Client: The surface our binder covers is a helical face of an HTH hxlR-type domain-containing protein, where greasy side chains sit among acidic ones. These are the two sequences.
Target: MTPSKPVTPGIDPNRADHCRVVAAVLDRIGDKWTIMVVSELTDGPARFTEIMREIGGITHRMLTLTLRGLERDGLVTRTAYATVPPRVEYELTELGHTLTTTLIPLAHWSEANWQTIRASQQRHDARSDSVRADQATVPE
Starting binder: SMLRHVFRLALNAAKRAMGSEKEWKIQLSYLLAIAKLIKAEKPSKEVDSVIASVKDLLKRKPKEKETRKKMDKLIKKGKKLIKKLKKDDDN

Folding the sequences together gives this model.
């Protein structure tokens, strides 16, 4: 019998899964449709068409994807009532409500600073165009 | 503009935070800051009424019965402002 070699240390699957889940949540909170959908649900349950009407500009596909993601993450529950006709409602979970309090300072910061950010973007883009033009004229 | 949606979030967060004076005052401070941004963009008597109500509540304690009545009135004023902002966005 040959002795066992030490197992090469690999990525800890629990740490990798932890990082993946946190990163996915951070990506979700940066999505504008998430903020708008969560805002419409903050006062209680709502139907799909009610949410879509209130947001304006959201497509059926985009609202479907947003609600599925929120449901998958445990931030929203979907309840189907056996009425005639059937009724489906979406509601924030308690975890979903705790997420809303973390979104507020980020969204406020974004709204308070958007013009400063836009001005910086414009300056950067103008500088990048100048550098590109200078490189296009190479003397012999 | 996201201000209508952010205001709605902040209004509900302040309502839900009344079990802790510290957290409640933090959420009211955000609500005030957001209402001032709304006023700067679209002045109205509705936003002025909200600002005055939040400033008054910031001087109070959350466990008093009168404070809960005033918070309920702020929620009603806030919902009215949200509807006005929604109508303005649609037009």
């Amino acid at each position: 019998m040959t002795p066992s070699k030490p197992v090469t240390p690999g990525i800890d699957p629990n740490r990798a899964d932890h990082c993946r889940v946190v990163a996915a949540v951070l990506d979700r909170i940066g999505d504008k449709w998430t903020i708008m959908v969560v805002s419409e649900l903050t006062d209680g349950p709502a139907r799909f068409t009610e949410i879509m009407r209130e947001i304006g500009g959201i497509t059926h596909r985009m609202l479907t994807l947003t609600l599925r993601g929120l449901e998958r993450d445990g931030l929203v529950t979907r309840t189907a009532y056996a009425t005639v006709p059937p009724r489906v409602e979406y509601e924030l979970t308690e975890l979903g409500h705790t997420l809303t309090t973390t979104l507020i300072p980020l969204a406020h910061w974004s709204e308070a600073n958007w013009q400063t950010i836009r001005a910086s973007q414009q300056r950067h883009d103008a500088r990048s165009d100048s550098v590109r033009a200078d490189q296009a004229t190479v003397p012999e | 503009s996201m201000l209508r949606h952010v205001f709605r979030l902040a209004l509900n967060a302040a309502k839900r935070a009344m079990g802790s004076e510290k957290e409640w005052k933090i959420q009211l401070s955000y609500l005030l800051a957001i209402a001032k941004l709304i006023k700067a963009e679209k002045p109205s008597k509705e936003v002025d009424s909200v600002i005055a109500s939040v400033k008054d509540l910031l001087k109070r304690k959350p466990k008093e019965k009168e404070t809960r009545k005033k918070m309920d009135k702020l929620i009603k004023k806030g919902k009215k402002l949200i509807k006005k902002l929604k109508k303005d966005d649609d037009n």
How does the starting binder sit on that surface?

Consultant: Mostly through its first helix. Binder Met2 lies against target Ile35 and Met36, and Leu9 reaches Val38, Ser39, Thr100 and Ile104. Arg4, Arg8 and Arg16 form salt bridges with target acids: Glu40 for Arg4, Glu40 and Asp43 for Arg8, Glu94 for Arg16. The second helix adds Tyr30 on Ile104 and Pro105, and Ile34 on His108. All of this, contacts and changes in binding alike, is estimated from modelled structures; nothing has been tested at the bench.

Client: The first candidate changes both helices. If the binder carried Arg16 to Ser and Ile34 to Met, would its binding to the target get stronger?

Consultant: No, it is predicted to weaken greatly instead. Arg16, late in helix 1, pairs with target Glu94 and rests on His97; Ser16 has no steady contact. Met34 still touches His108, as Ile34 did. The loss of a positive charge facing an acid probably matters, though the two replacements are not separated. The best design so far remains the starting one.

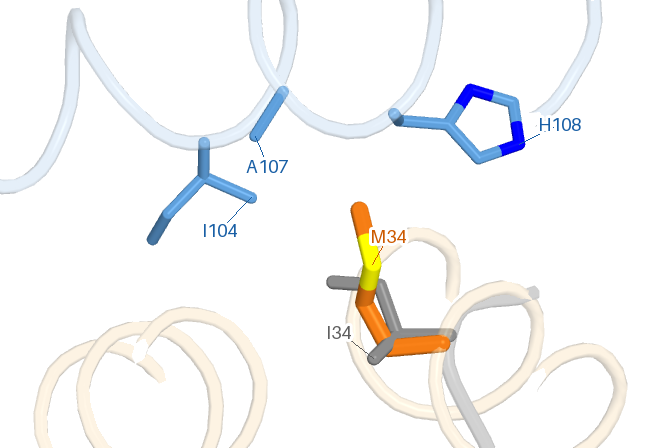
Ile34 to Met, with the old side chain gray, the new one orange and target residues Ile104, Ala107 and His108 blue. The close-ups each come from a single predicted structure, whose polar contacts are dashed; the text goes by what most predictions agree on, which may be fewer bonds.

Client: Suppose someone swapped in Arg16 to Gly and Tyr30 to Leu. Would that be an upgrade for binding?

Consultant: No, a predicted downgrade. Gly16 has no side chain to reach Glu94 or His97. In helix 2, Tyr30 touches target Ile104 and Pro105, while the smaller, non-aromatic Leu30 keeps only Pro105. Both positions lose contact, so the blame can't be divided. The starting design still leads.

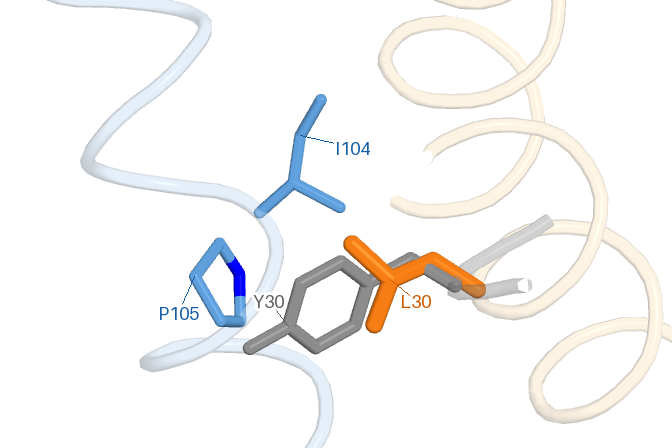
Tyr30 to Leu beside target residues Ile104 and Pro105.

Client: Is this binder improved by Met2 to Ile together with Arg16 to His?

Consultant: It appears not; binding is predicted to worsen by a large margin. At the start of helix 1, Met2 touches Ile35 and Met36, and its backbone hydrogen-bonds to Glu111. Ile2 touches Met36 and Glu111 but loses Ile35 and that hydrogen bond. His16 makes no steady contact where Arg16 held Glu94, perhaps because it is shorter and less reliably charged. Neither replacement is carried forward.

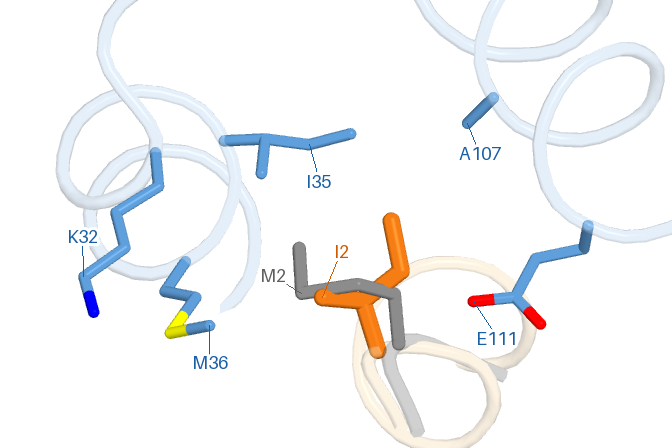
Met2 to Ile among target residues Lys32, Ile35, Met36, Ala107 and Glu111.

Client: For my report, a short answer: what is the expected effect of Leu9 to Ile and Ala33 to Leu on binding?

Consultant: Expected to diminish binding. Leu9, in the middle of helix 1, touches target Val38, Ser39, Thr100 and Ile104; Ile9 gives up Val38 and keeps the rest. In helix 2, residue 33 touches His108 before and after. The lost Val38 contact may contribute, but it is a small change and the larger Leu33 could matter too. The starting design stays in front.

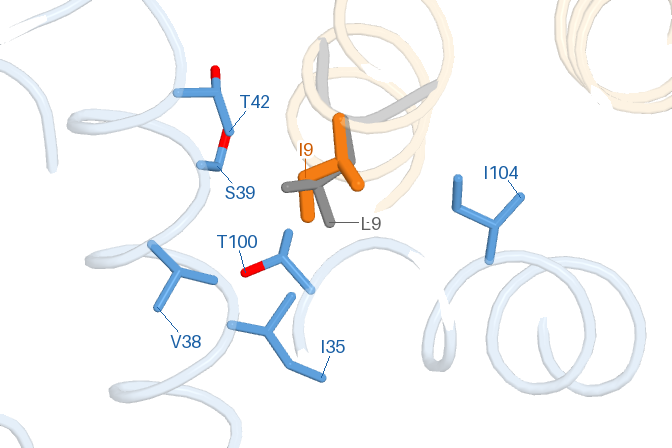
Leu9 to Ile near target residues Ile35, Val38, Ser39, Thr42, Thr100 and Ile104.

Client: Does His5 to Phe with Gln27 to His cost us anything in binding to the target?

Consultant: No, it is predicted to gain binding. His5, in helix 1, touches only Met36, with a backbone hydrogen bond to Ser39. Phe5 keeps both and adds contacts with Ser39, Glu40 and Ile55, as might be expected of a larger, greasier ring. In helix 2, Gln27 only grazes Ile104, whereas His27 settles against Thr101. The pair is not separated, but both replacements carry forward into the new best design so far.

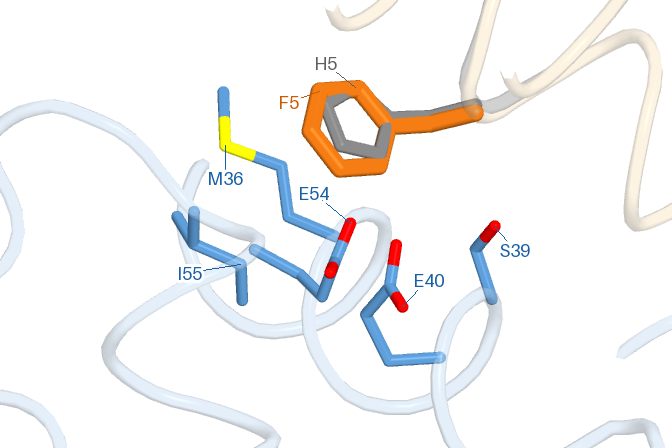
His5 to Phe beside target residues Met36, Ser39, Glu40, Glu54 and Ile55.

Client: Building on that, if the binder carried Val6 to Gln and Tyr30 to Phe, would its binding to the target get stronger?

Consultant: No, the prediction is that it would weaken greatly instead. Both positions keep their neighbors: residue 6 on target Ala107, residue 30 on Ile104, Pro105 and His108. Elsewhere, Met2 loses its backbone hydrogen bond to Glu111 and Arg4 its salt bridge with Glu40. Gln6 does put a polar group where a greasy one sat, but the contacts don't show which replacement is responsible. Neither is kept.

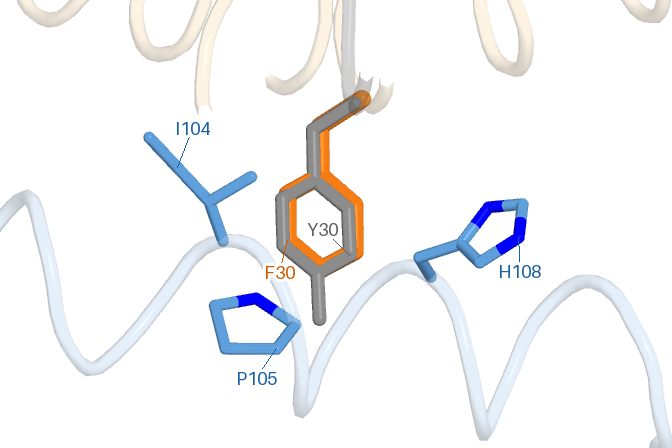
Tyr30 to Phe beside target residues Ile104, Pro105 and His108.

Client: Suppose someone swapped in Phe5 to Met and Leu9 to Ser. Would that be an upgrade for binding?

Consultant: No, a large downgrade by prediction. The model no longer places this binder reliably on the target, so there are no new contacts to trust. What is at stake is clear: Phe5 covers Met36, Ser39, Glu40 and Ile55, and Leu9 covers Val38, Ser39, Thr100 and Ile104. Small, polar Ser9 probably can't fill that greasy role, though Met5 may share the blame. The best design so far keeps Phe5 and Leu9.

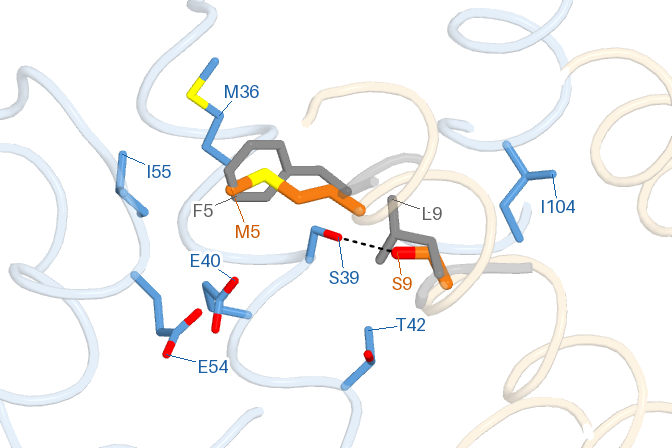
Phe5 to Met and Leu9 to Ser near target residues Met36, Ser39, Glu40, Thr42, Glu54, Ile55 and Ile104.

Client: Is this binder improved by Arg8 to Lys and Leu9 to Met?

Consultant: It appears so, according to the prediction. Lys8 keeps the positive charge and both salt bridges, with Glu40 and Asp43, though it loses touch with Thr42. Met9 trades Val38 for Leu103 while holding Ser39, Thr100 and Ile104. Its long, flexible side chain may suit that greasy patch, but the replacements arrived together. Both carry forward in the new best design so far.

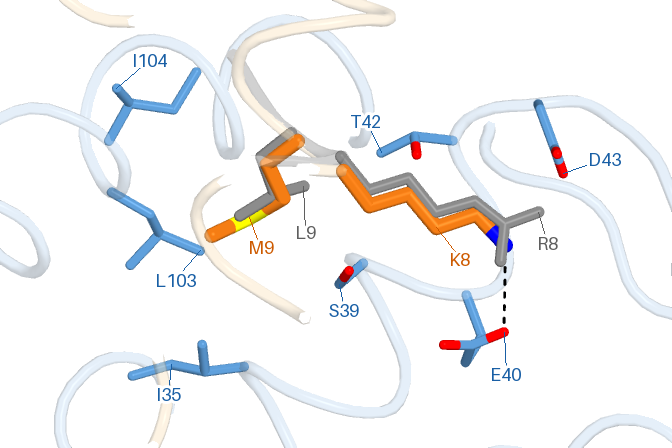
Arg8 to Lys and Leu9 to Met beside target residues Ile35, Ser39, Glu40, Thr42, Asp43, Leu103 and Ile104.

Client: In short, what is the expected effect of Asn12 to Ser and Arg16 to Leu on binding?

Consultant: Expected to diminish binding. Asn12, in helix 1, hydrogen-bonds to target Thr42 and touches Asp43. Ser12 bonds to the Thr42 backbone instead and loses Asp43. Arg16 now holds Glu94 by a salt bridge and His97 by a hydrogen bond; uncharged Leu16 can do neither and merely grazes His97. That probably hurts, though Ser12 may add to it. Asn12 and Arg16 stay.

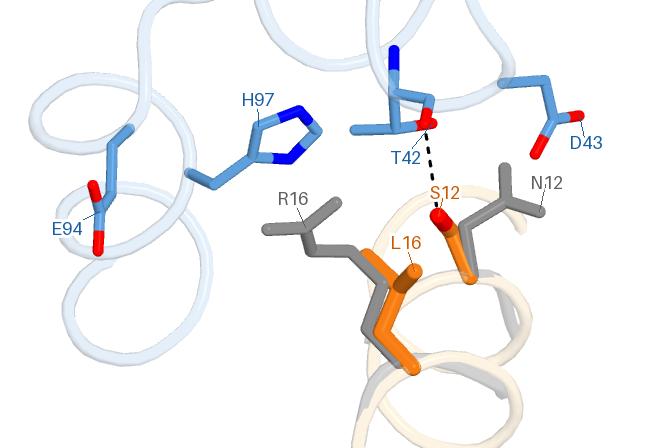
Asn12 to Ser and Arg16 to Leu near target residues Thr42, Asp43, Glu94 and His97.

Client: Does Phe5 to Tyr with Tyr30 to Arg cost us anything in binding to the target?

Consultant: No cost; binding is predicted to hold at about the same level. Tyr5 gives up Glu40 and Ile55 but gains a hydrogen bond to the Glu54 backbone. Arg30 still touches Ile104 and Pro105 and adds a hydrogen bond to the Thr101 backbone. The new polar contacts may offset the lost ones. With no gain, the best design so far is unchanged.

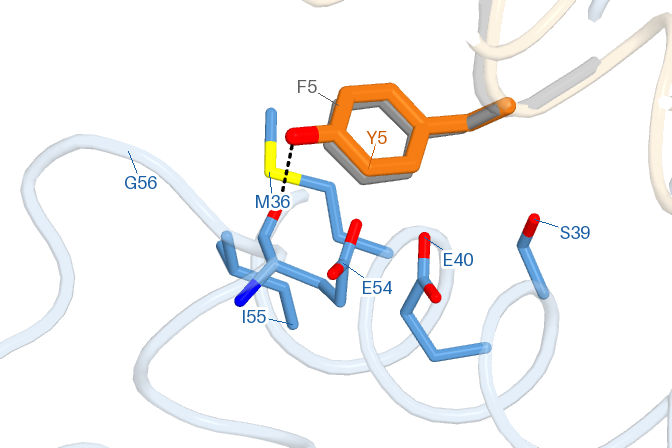
Phe5 to Tyr beside target residues Met36, Ser39, Glu40, Glu54, Ile55 and Gly56.

Client: If the binder carried Asn12 to His and Lys86 to Phe, would its binding to the target get stronger?

Consultant: No, it is predicted to weaken instead. His12 still touches Thr42 and Asp43 but drops Asn12's hydrogen bond to Thr42. In helix 4, Phe86 lies against Glu54 as Lys86 did, but without a positive charge to offer that acid. Either change could contribute, and neither is adopted.

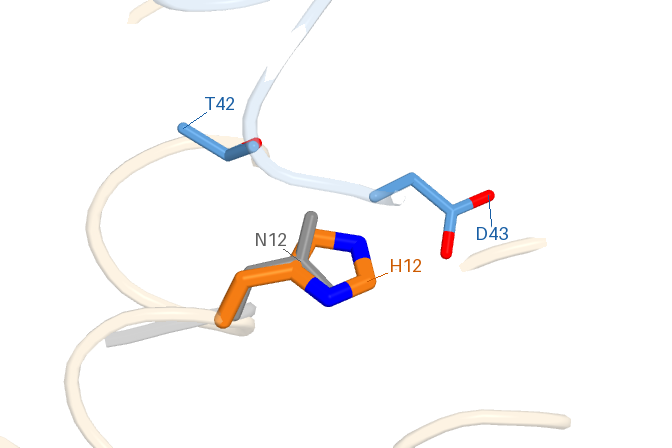
Asn12 to His beside target residues Thr42 and Asp43.

Client: Suppose someone swapped in Phe5 to Trp and Ala10 to Glu. Would that be an upgrade for binding?

Consultant: No, a large downgrade in the predictions. Trp5 keeps every contact Phe5 had, so its contacts don't explain the drop. Ala10, in helix 1, touches target Ile104, and so does Glu10, but a charged side chain against a greasy one is a poor match and may be part of the cause. Phe5 and Ala10 remain.

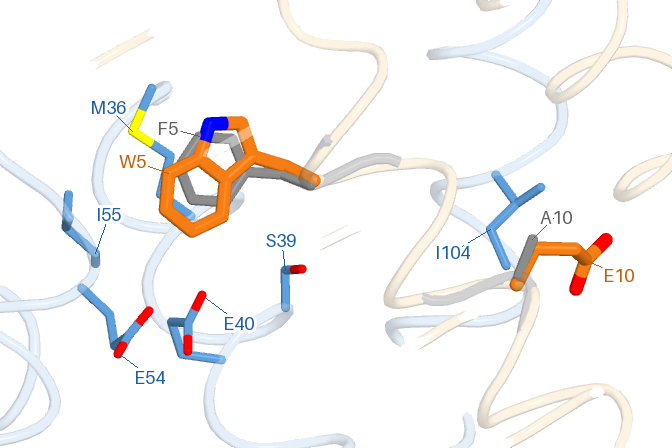
Phe5 to Trp and Ala10 to Glu near target residues Met36, Ser39, Glu40, Glu54, Ile55 and Ile104.

Client: Is this binder improved by Arg4 to Asp and Lys8 to Gln?

Consultant: It appears not; binding is predicted to worsen. Arg4 hydrogen-bonds to the Glu54 backbone, and Asp4 makes no steady contact. Lys8 loses its salt bridges with Glu40 and Asp43; Gln8 offers hydrogen bonds to Ser39 and Glu40 instead. Removing two positive charges from an acidic patch likely hurts, even though Lys79 and Lys86 form new salt bridges there. Arg4 and Lys8 are retained.

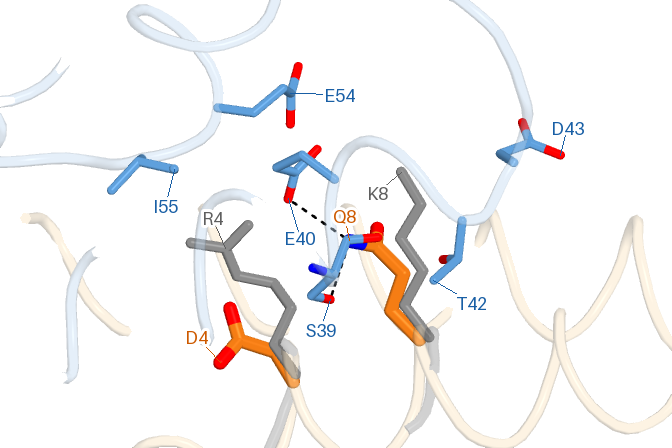
Arg4 to Asp and Lys8 to Gln among target residues Ser39, Glu40, Thr42, Asp43, Glu54 and Ile55.

Client: Again for the report, what is the expected effect of Val6 to Ala and Glu41 to Arg on binding?

Consultant: Expected to enhance binding. The direct contacts don't explain why: Ala6 only grazes Ala107, which Val6 touched properly, and residue 41, in helix 2, has no steady contact either way. Elsewhere, Arg4 gains a salt bridge with Glu40 and Lys79 one with Asp43, while Lys8 loses its own with Asp43. Both replacements carry forward, giving a new best design so far.

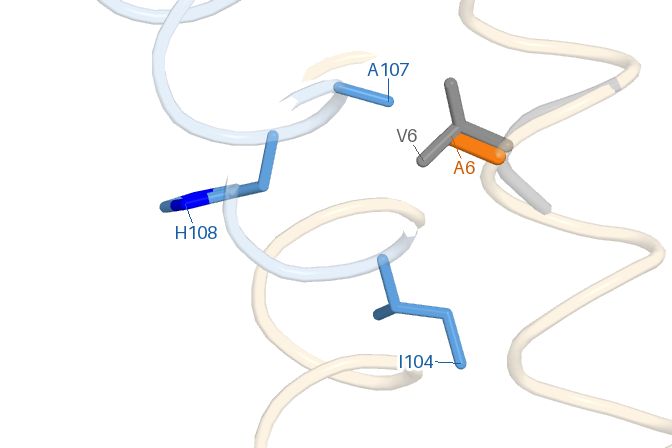
Val6 to Ala beside target residues Ile104, Ala107 and His108.

Client: Does Leu3 to Ile with Arg16 to Pro cost us anything in binding to the target?

Consultant: Yes, binding is predicted to be lost. Ile3, near the start of helix 1, still touches Glu111 and adds a backbone hydrogen bond to it. Pro16 loses everything Arg16 had with Glu94 and His97, and proline tends to disrupt a helix, so it is the likelier culprit, though not proven. Leu3 and Arg16 stay.

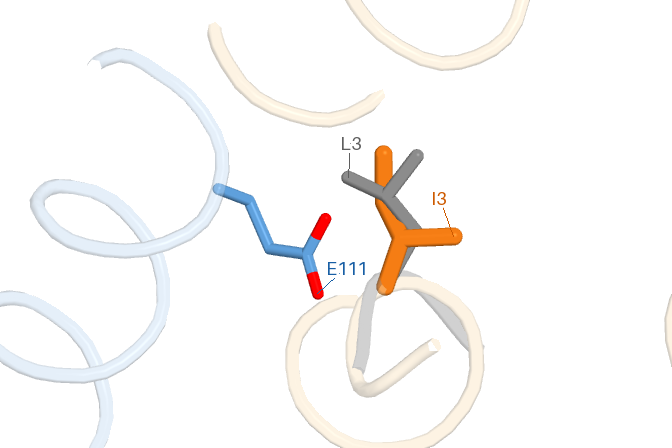
Leu3 to Ile beside target residue Glu111.

Client: If the binder carried Phe5 to His and Asn12 to Thr, would its binding to the target get stronger?

Consultant: No, the prediction is that it would weaken instead. His5 keeps Met36 and Ser39 but loses Glu40 and Ile55, in line with a smaller, more polar ring. Thr12 still touches Thr42 but swaps its hydrogen bond there for one to Asp43. The two effects can't be separated, and the best design so far stands.

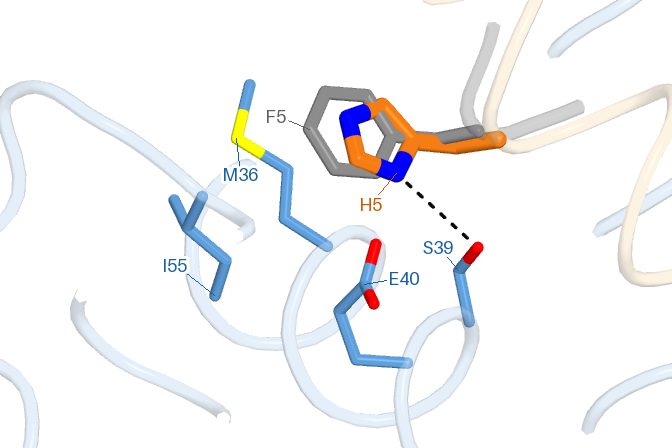
Phe5 to His beside target residues Met36, Ser39, Glu40 and Ile55.

Client: Which design finishes on top, then?

Consultant: The one that took up Val6 to Ala and Glu41 to Arg. Relative to the start it also carries His5 to Phe, Arg8 to Lys, Leu9 to Met and Gln27 to His, and its predicted binding is far better.
Final binder: SMLRFAFKMALNAAKRAMGSEKEWKIHLSYLLAIAKLIKARKPSKEVDSVIASVKDLLKRKPKEKETRKKMDKLIKKGKKLIKKLKKDDDN

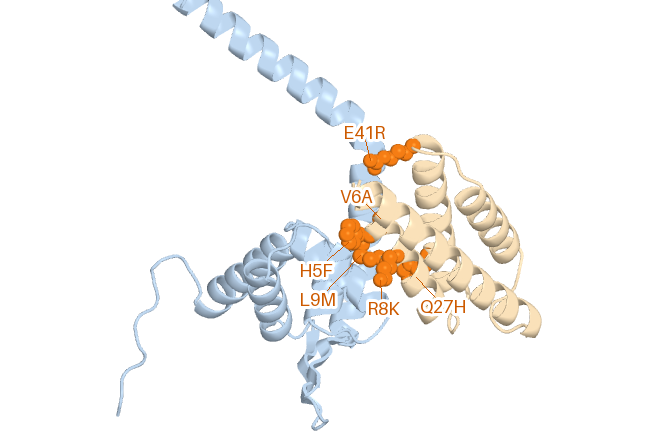
The whole final complex, with the target pale blue, the binder pale orange and the side chains that differ from the start shown as orange spheres.

Client: What does this target want from a binder?

Consultant: The predictions favor a first helix that is greasy in some places and positively charged in others. Position 5 favors phenylalanine against Met36 and Ile55; tyrosine held level alongside another change, while histidine, methionine and tryptophan fell behind in their pairs. Position 9 favors methionine over leucine, with isoleucine and serine both in losing pairs. Position 16 favors arginine for Glu94 and His97: all five alternatives lost, though never tested alone. Lysine at 8 and arginine at 4 suit the acids Glu40, Asp43 and Glu54. Asparagine at 12 suits Thr42, since serine, histidine and threonine all sat in losing pairs. Position 6 tolerates a small alanine. In the second helix, position 30 favors tyrosine, with arginine a possible alternative. What to avoid is losing positive charge opposite the acids, and, more tentatively, placing polar or charged side chains against the greasy patch around Ile104.